# Minibinder design against an HI0074 family nucleotidyltransferase subunit

The target is the substrate-binding subunit of an HI0074 family nucleotidyltransferase from Comamonadaceae.

Target sequence: MSDDRFDQRLSQFRDAVVALKLALAQPEDEFMRDSIIKRFELSFETARKAMRQWLVDQQEVTYESTKKAVMDAAFKTALVTDPDLWTEMTAARNDATHEYDKAKAIEIVALIRARAVAGFDALLAKLEGR

Starting binder: HLTAAERLERAYRDIQIEYAIKEMSDDERIDELVANVREPGGIDPRDAIDAVADSEELIARLARRLQ

The predicted pose of the binder on its target:
């Protein structure tokens, strides 16, 4: 396993989740929701890259594996365990890449508070326990 | 030796690259990623492949161009 590259990815993921939690701790208004959503996007993307690097190091996938193949391997190895959550987060991440109105922003932030942070924390705990 | 701020900046850059190529044709996306890899200080080839990782076809095409 390349400790340097995985450590880099894990540090980025951890830092992104910390930044997301800092935004979530602030009073929520329309500007803060945009910041929360941007930090959620960063957390989701750094999570995905950390998972890929872990699975590459375990010889479960390669750098040329699709995003789907990486997620399938993450479930196969129990790196993640809640497929409905990860489906919802993927949809929210996709919604965040398009223009969204206030109602959509409120919806995405509610998912982040209720479920996504716990999902990221669980993944961090798995990757840090390696 | 990156600080937390620098690590986040690099992660945001990767997202920005994905967004920049999102509206391009497949041929344009391949050309843009190849150009970004070949520039001084360019992106890592593995990160370029990740930017098209929804598509087996584009992964294969980009990997061939980067050999």
């Amino acid at each position: 396993m390349s400790d340097d590259r995985f450590d880099q990815r894990l540090s980025q993921f951890r830092d992104a989740v910390v930044a997301l939690k800092l935004a979530l701790a602030q009073p929520e208004d329309e500007f803060m929701r945009d910041s929360i959503i941007k930090r959620f996007e960063l957390s989701f993307e750094t999570a995905r890259k950390a998972m890929r690097q872990w699975l590459v190091d375990q010889q479960e996938v390669t750098y040329e594996s699709t995003k789907k193949a990486v997620m399938d391997a993450a479930f196969k190895t129990a790196l993640v365990t809640d497929p409905d959550l990860w489906t919802e987060m993927t949809a929210a991440r996709n919604d965040a890449t398009h223009e969204y109105d206030k109602a959509k922003a409120i919806e995405i932030v509610a998912l982040i508070r209720a479920r996504a942070v716990a999902g990221f924390d669980a993944l961090l705990a798995k990757l840090e326990g390696r | 030796h990156l600080t937390a701020a620098e690590r986040l900046e690099r992660a945001y850059r990767d997202i920005q690259i994905e967004y920049a190529i999102k509206e391009m044709s497949d041929d344009e996306r391949i050309d843009e990623l190849v150009a970004n890899v070949r520039e001084p200080g360019g992106i890592d080839p593995r990160d370029a492949i990740d930017a098209v990782a929804d598509s087996e076809e584009l992964i294969a095409r980009l990997a061939r161009r980067l050999q």

All structures and outcomes here come from model predictions, and none has been measured.

1. The binder mutant A4L/R7A is expected to reduce affinity. In the first helix, L4 reaches the target's A19 and L22, where alanine only grazed D15. However, A7 gives up the arginine's contact with target S11, its backbone hydrogen bond to Q12 and its salt bridge to D15. Binder L8 also leaves target D15 and A16. The new hydrophobic contacts apparently do not cover these losses, and the start remains the current lead.

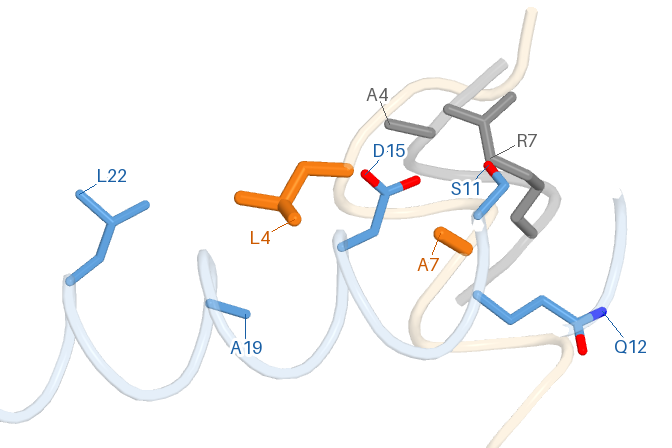
A4L/R7A beside target S11, Q12, D15, A19 and L22, with old side chains gray, new ones orange and target residues blue. Dashes in these pictures mark polar contacts in a single prediction; the text follows the consensus of the predictions, so the two can differ.

2. With I59G, computed binding goes down sharply. In the binder's fourth helix, I59 lies against E64 and T66 of a target loop, whereas glycine hardly reaches E64. Binder D54 also stops resting on target K67. Removing the side chain probably leaves the loop uncovered, and glycine may loosen the helix too.

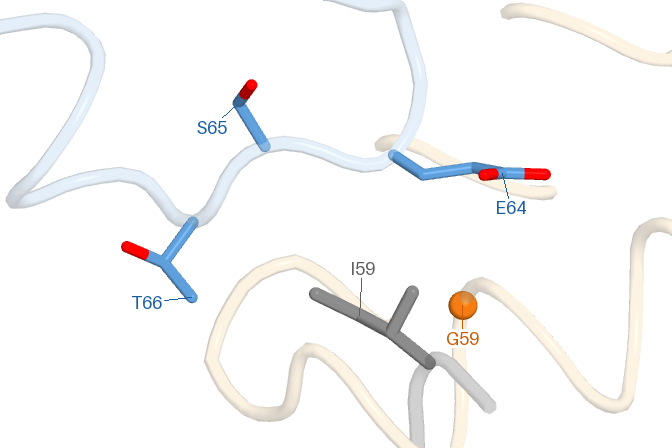
I59G with target E64, S65 and T66.

3. I15L is predicted to strengthen binding. Isoleucine in the first helix touches the target's L42 and E45, and leucine keeps both while adding E41. Leucine branches farther from the backbone and suits a helix well, so it may fit better against L42 and the carbon stems of the glutamates. This mutant becomes the current lead.

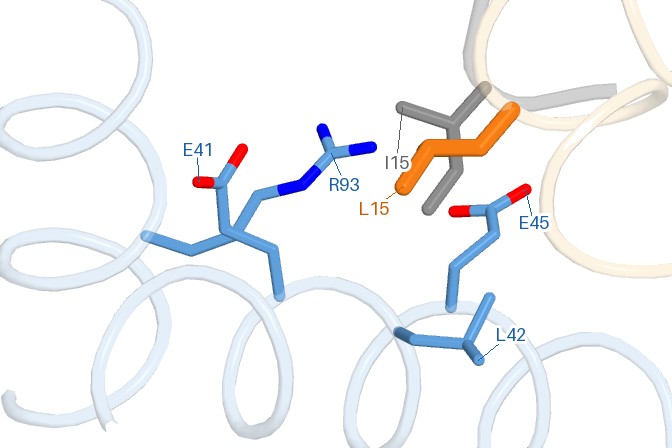
I15L with target E41, L42, E45 and R93.

4. D50W/D54T is expected to hurt badly. D50, in the binder's third helix, forms salt bridges with target R48 and R52. The mutant binds in a different modelled pose, with W50 against target M1 and Y63. In the following binder loop, D54 only brushes target K67 in the current lead, and T54 finds no lasting partner. Losing an acid that faces basic residues is a plausible cause, though the swaps are not separated.

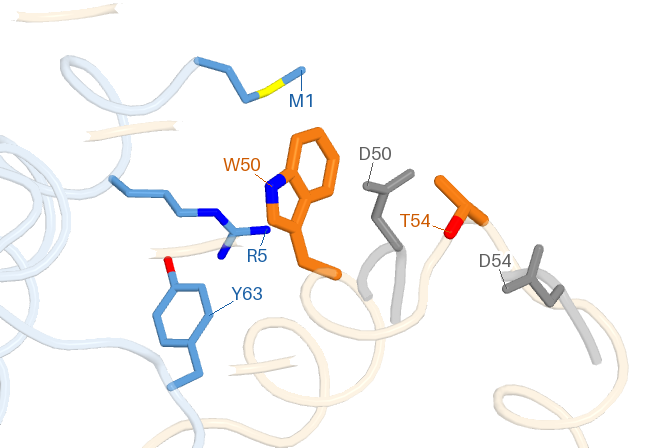
D50W/D54T with target M1, R5 and Y63, the old binder laid onto the new pose.

5. Y12Q/I59N is predicted to weaken binding greatly. In the first helix, Y12 covers target K38 and L42, but glutamine retains only K38. N59 hydrogen-bonds to the backbone of target E64 yet loses T66, and the backbone bond between binder A53 and target K67 disappears. Both swaps replace nonpolar surface with an amide, which probably fits these sites poorly.

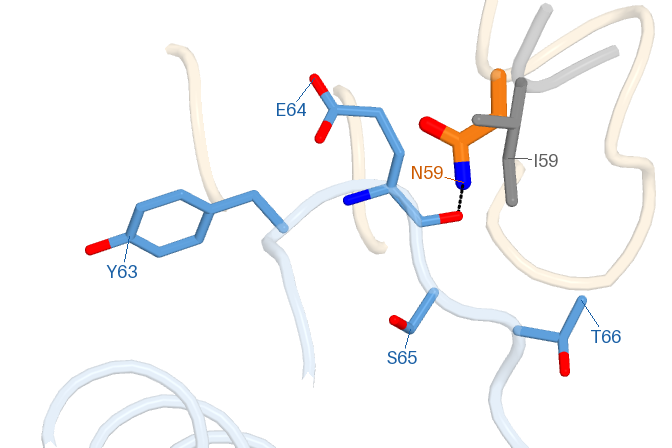
I59N with target Y63, E64, S65 and T66.

6. Computed binding goes down for Y12I/E18D. I12 keeps target L42 but lets go of K38. Farther along the first helix, E18 forms salt bridges with target K67 and R93; the shorter aspartate makes neither and still sits near the like-charged target E45. Lost reach at either position could account for the result.

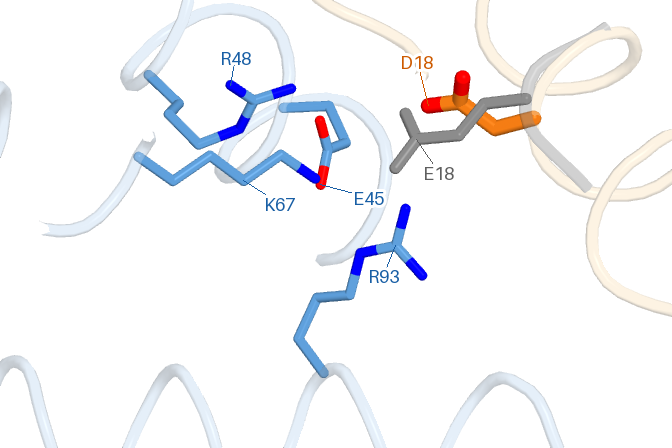
E18D with target E45, R48, K67 and R93.

7. R46Y leaves predicted binding about the same. Tyrosine in the third helix rests against target R5 and Y63 as arginine does, without placing a positive charge beside R5. Binder Y19 and K22 gain backbone hydrogen bonds to target A96 and T97, while the salt bridges from binder E18 to target K67 and binder D47 to target R5 go. The gains and losses seem to cancel, and the current lead keeps R46.

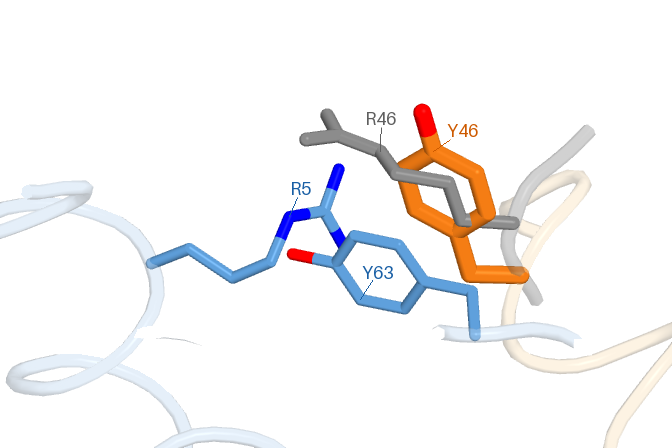
R46Y with target R5 and Y63.

8. I49V/A53S is expected to make little difference to affinity. In the third helix, I49 only skims target Y63 and E64, and valine settles against E64. In the binder loop, S53 preserves the backbone hydrogen bond to target K67, trades its packing there for T66 and adds a hydrogen bond to R52. A small polar residue appears acceptable here, but neither swap is carried forward.

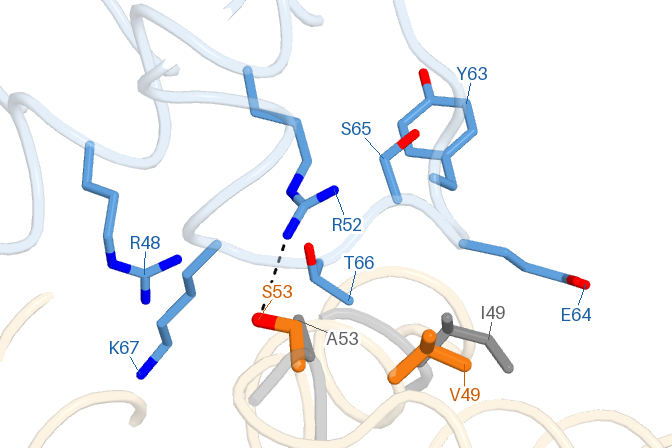
I49V/A53S with target R48, R52, Y63, E64, S65, T66 and K67.

9. D47M/I59Y is predicted to impair binding severely, and the mutant cannot be placed reliably on the target. In the current lead, D47 of the third helix pairs with target R5 and R9, while I59 lies on target E64 and T66. Methionine cannot make those salt bridges and tyrosine may crowd the loop, but both explanations are inferences from the earlier pose.

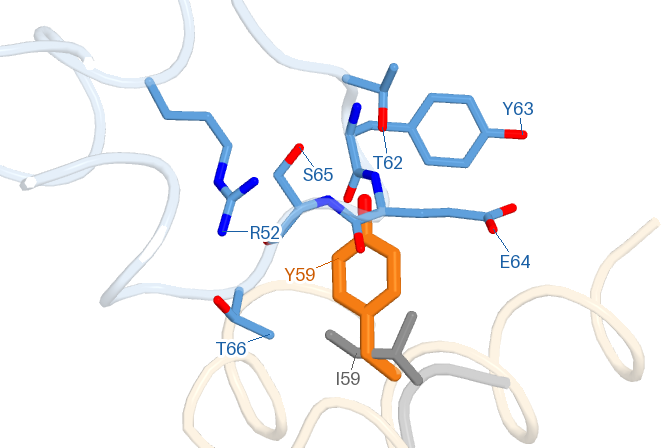
I59Y laid onto the earlier pose, with target R52, T62, Y63, E64, S65 and T66.

10. For L15V/E56D, computed binding drops steeply. V15 touches only target E45, losing the leucine's E41 and L42. In the fourth helix, E56 rests on target T66, which aspartate scarcely reaches. Each swap shortens a side chain and probably leaves a gap, although their shares of the loss are unknown.

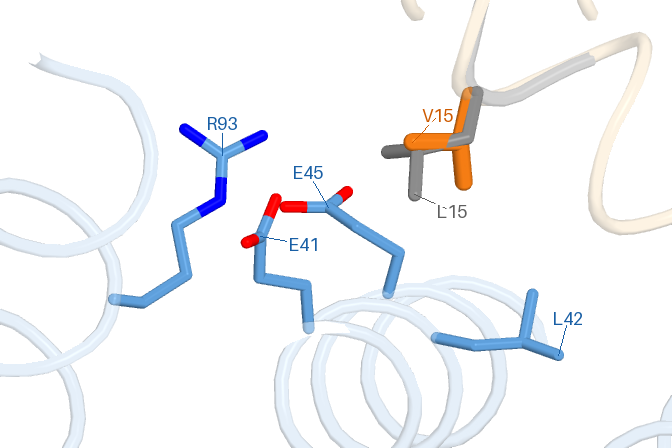
L15V with target E41, L42, E45 and R93.

11. R29K/I49L is expected to enhance affinity. Position 29, in the second helix, has no stable target contact as either residue. L49 lies against target Y63, which isoleucine only skimmed. Binder D50 and A53 gain contact with target K49 and T66, respectively, and binder K22 bonds to the backbone of target T97. The bonds from binder R7 to target Q12 and binder E18 to target K67 are lost. Leucine against the aromatic ring is an appealing explanation, but no mutant isolates it. Both swaps enter the current lead.

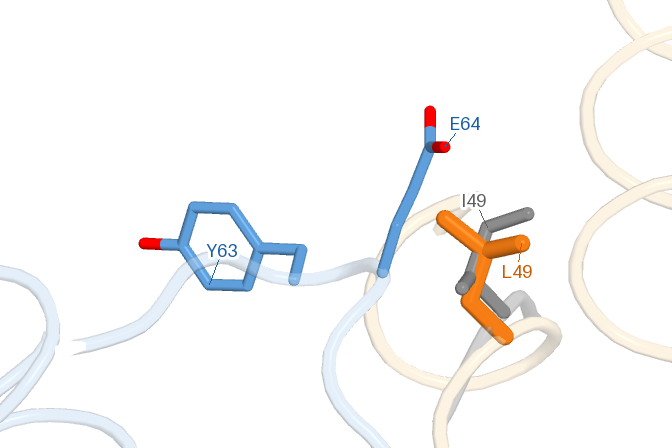
I49L with target Y63 and E64.

12. L15N/D50Q is predicted to weaken binding drastically, with no trustworthy pose to inspect. In the current lead, L15 covers target L42 and E45, and D50 pairs with target R48, K49 and R52. Asparagine brings a polar group to a hydrophobic contact and glutamine removes the charge, so either could be responsible.

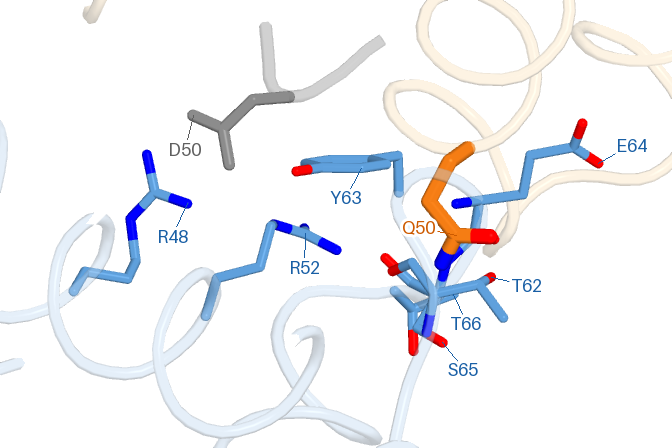
D50Q laid onto the earlier pose, with target R48, R52, T62, Y63, E64, S65 and T66.

13. A11L/D47S is expected to reduce affinity greatly, and the binder's position becomes uncertain. A11, in the first helix, sits against target Q12 and L42, where leucine may not have room. Serine cannot replace the salt bridges from D47 to target R5 and R9. Both mutants lacking D47 fare very poorly, though each carries another swap.

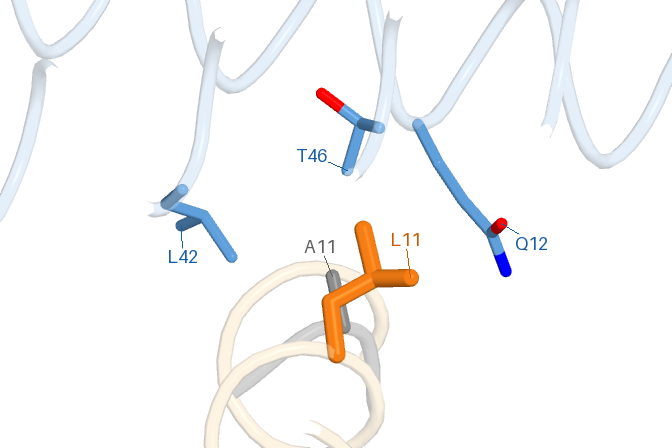
A11L with target Q12, L42 and T46.

14. E18R is expected to hurt. Glutamate pairs with target R93 but lies near the like-charged target E45. Arginine turns E45 into a salt-bridge partner, yet brings positive charge close to target R48, K67 and R93. This mostly basic neighborhood seems to prefer an acid.

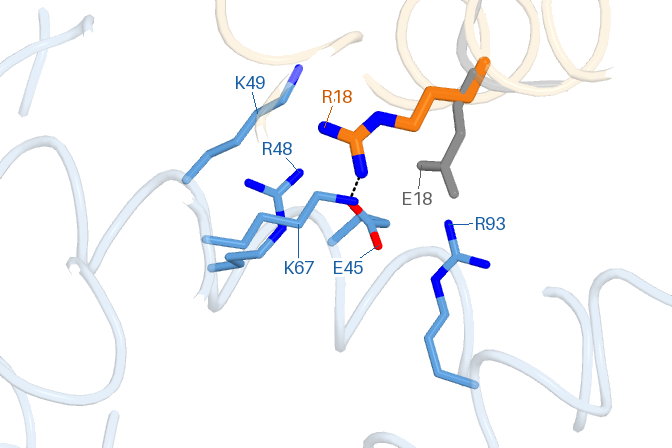
E18R with target E45, R48, K49, K67 and R93.

15. With R46M, computed binding goes down. Methionine keeps contact with target R5 and Y63 and removes the like-charge pairing with R5, while binder D47 loses its salt bridge to that arginine. R46Y loses the same bridge without a predicted penalty, so these contacts do not fully explain the difference.

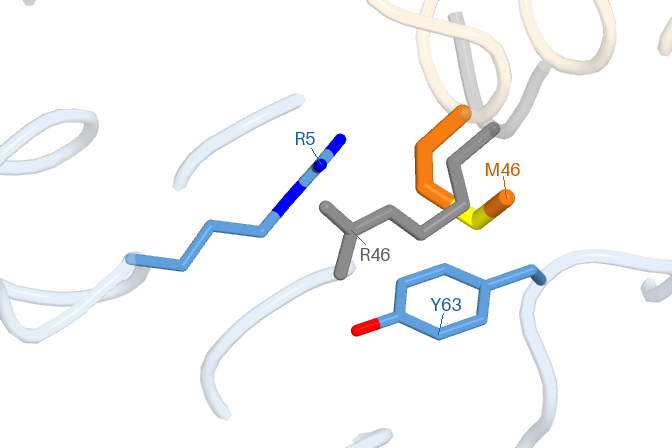
R46M with target R5 and Y63.

16. D54W is predicted to impair binding strongly. In the current lead, this loop aspartate lies along target K67 and forms a salt bridge with it, whereas tryptophan only grazes the lysine. Binder L15 also loses target L42 and E45, suggesting that the bulky, uncharged ring disturbs the fit well beyond the loop.

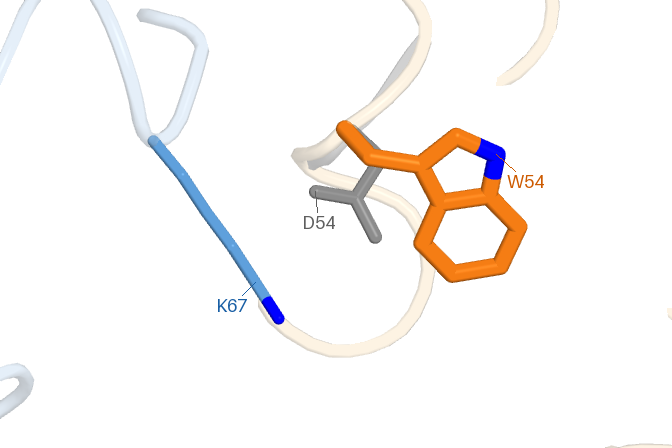
D54W with target K67.

17. R7D/L15M leaves computed binding essentially unchanged. D7 replaces the salt bridge to target D15 with a like-charge approach, but hydrogen-bonds to target S11 and touches Q12. M15 keeps target L42 and E45 and adds E41. Binder E18 regains its salt bridge to target K67, while binder D14 loses its bridge to target K49. The swaps may each be tolerated or may offset one another, and neither is kept.

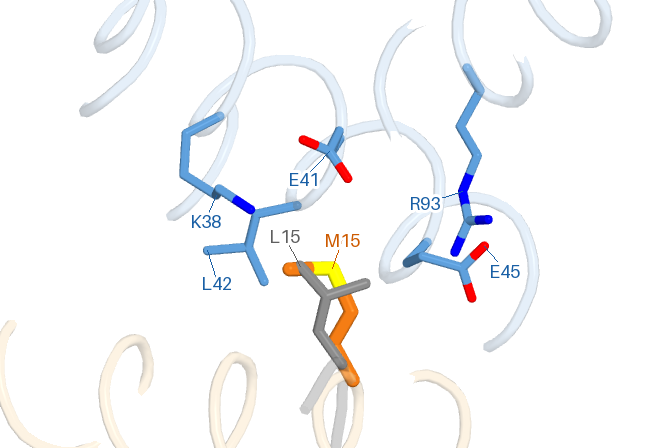
L15M with target K38, E41, L42, E45 and R93.

The best design is mutant 11, carrying I15L/R29K/I49L. It is predicted to bind far better than the start, with a confidently modelled interface.

Final binder: HLTAAERLERAYRDLQIEYAIKEMSDDEKIDELVANVREPGGIDPRDALDAVADSEELIARLARRLQ

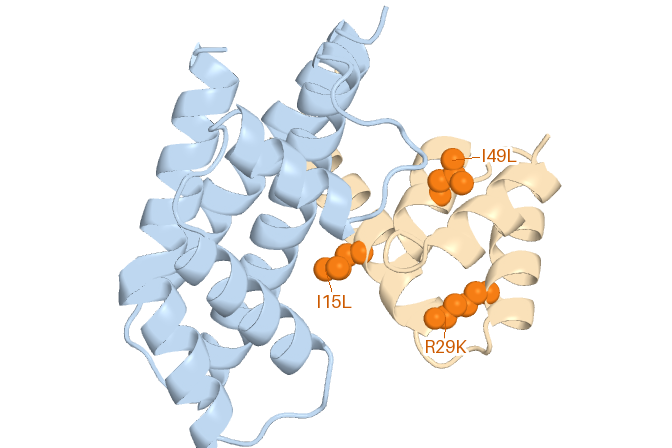
The final complex, with the target pale blue, the binder pale orange and side chains that differ from the start shown as orange spheres.

Against this target, the predictions favor a first helix that covers target L42 with nonpolar side chains: a small alanine at binder position 11, tyrosine at 12 and leucine at 15, where methionine may also serve. Along the target's Y63–K67 stretch, they favor binder L49 and I59, E56 against target T66, and a small residue at 53 that keeps the backbone bond to target K67.

They also favor binder acids facing the target's basic residues: E18 toward R93, D47 toward R5 and R9, D50 toward R48, K49 and R52, and D54 toward K67. Binder position 46 accepts arginine or tyrosine better than methionine.

The swaps to avoid in the binder are those that remove or reverse these charges, shorten the side chain at 12, 15, 18, 56 or 59, put an amide at 12, 15 or 59, or add bulk at 11, 50, 54 or 59. The evidence is firmest for I15L, E18R, R46Y, R46M, D54W and I59G, each tested alone; the rest comes from paired swaps and modelled contacts.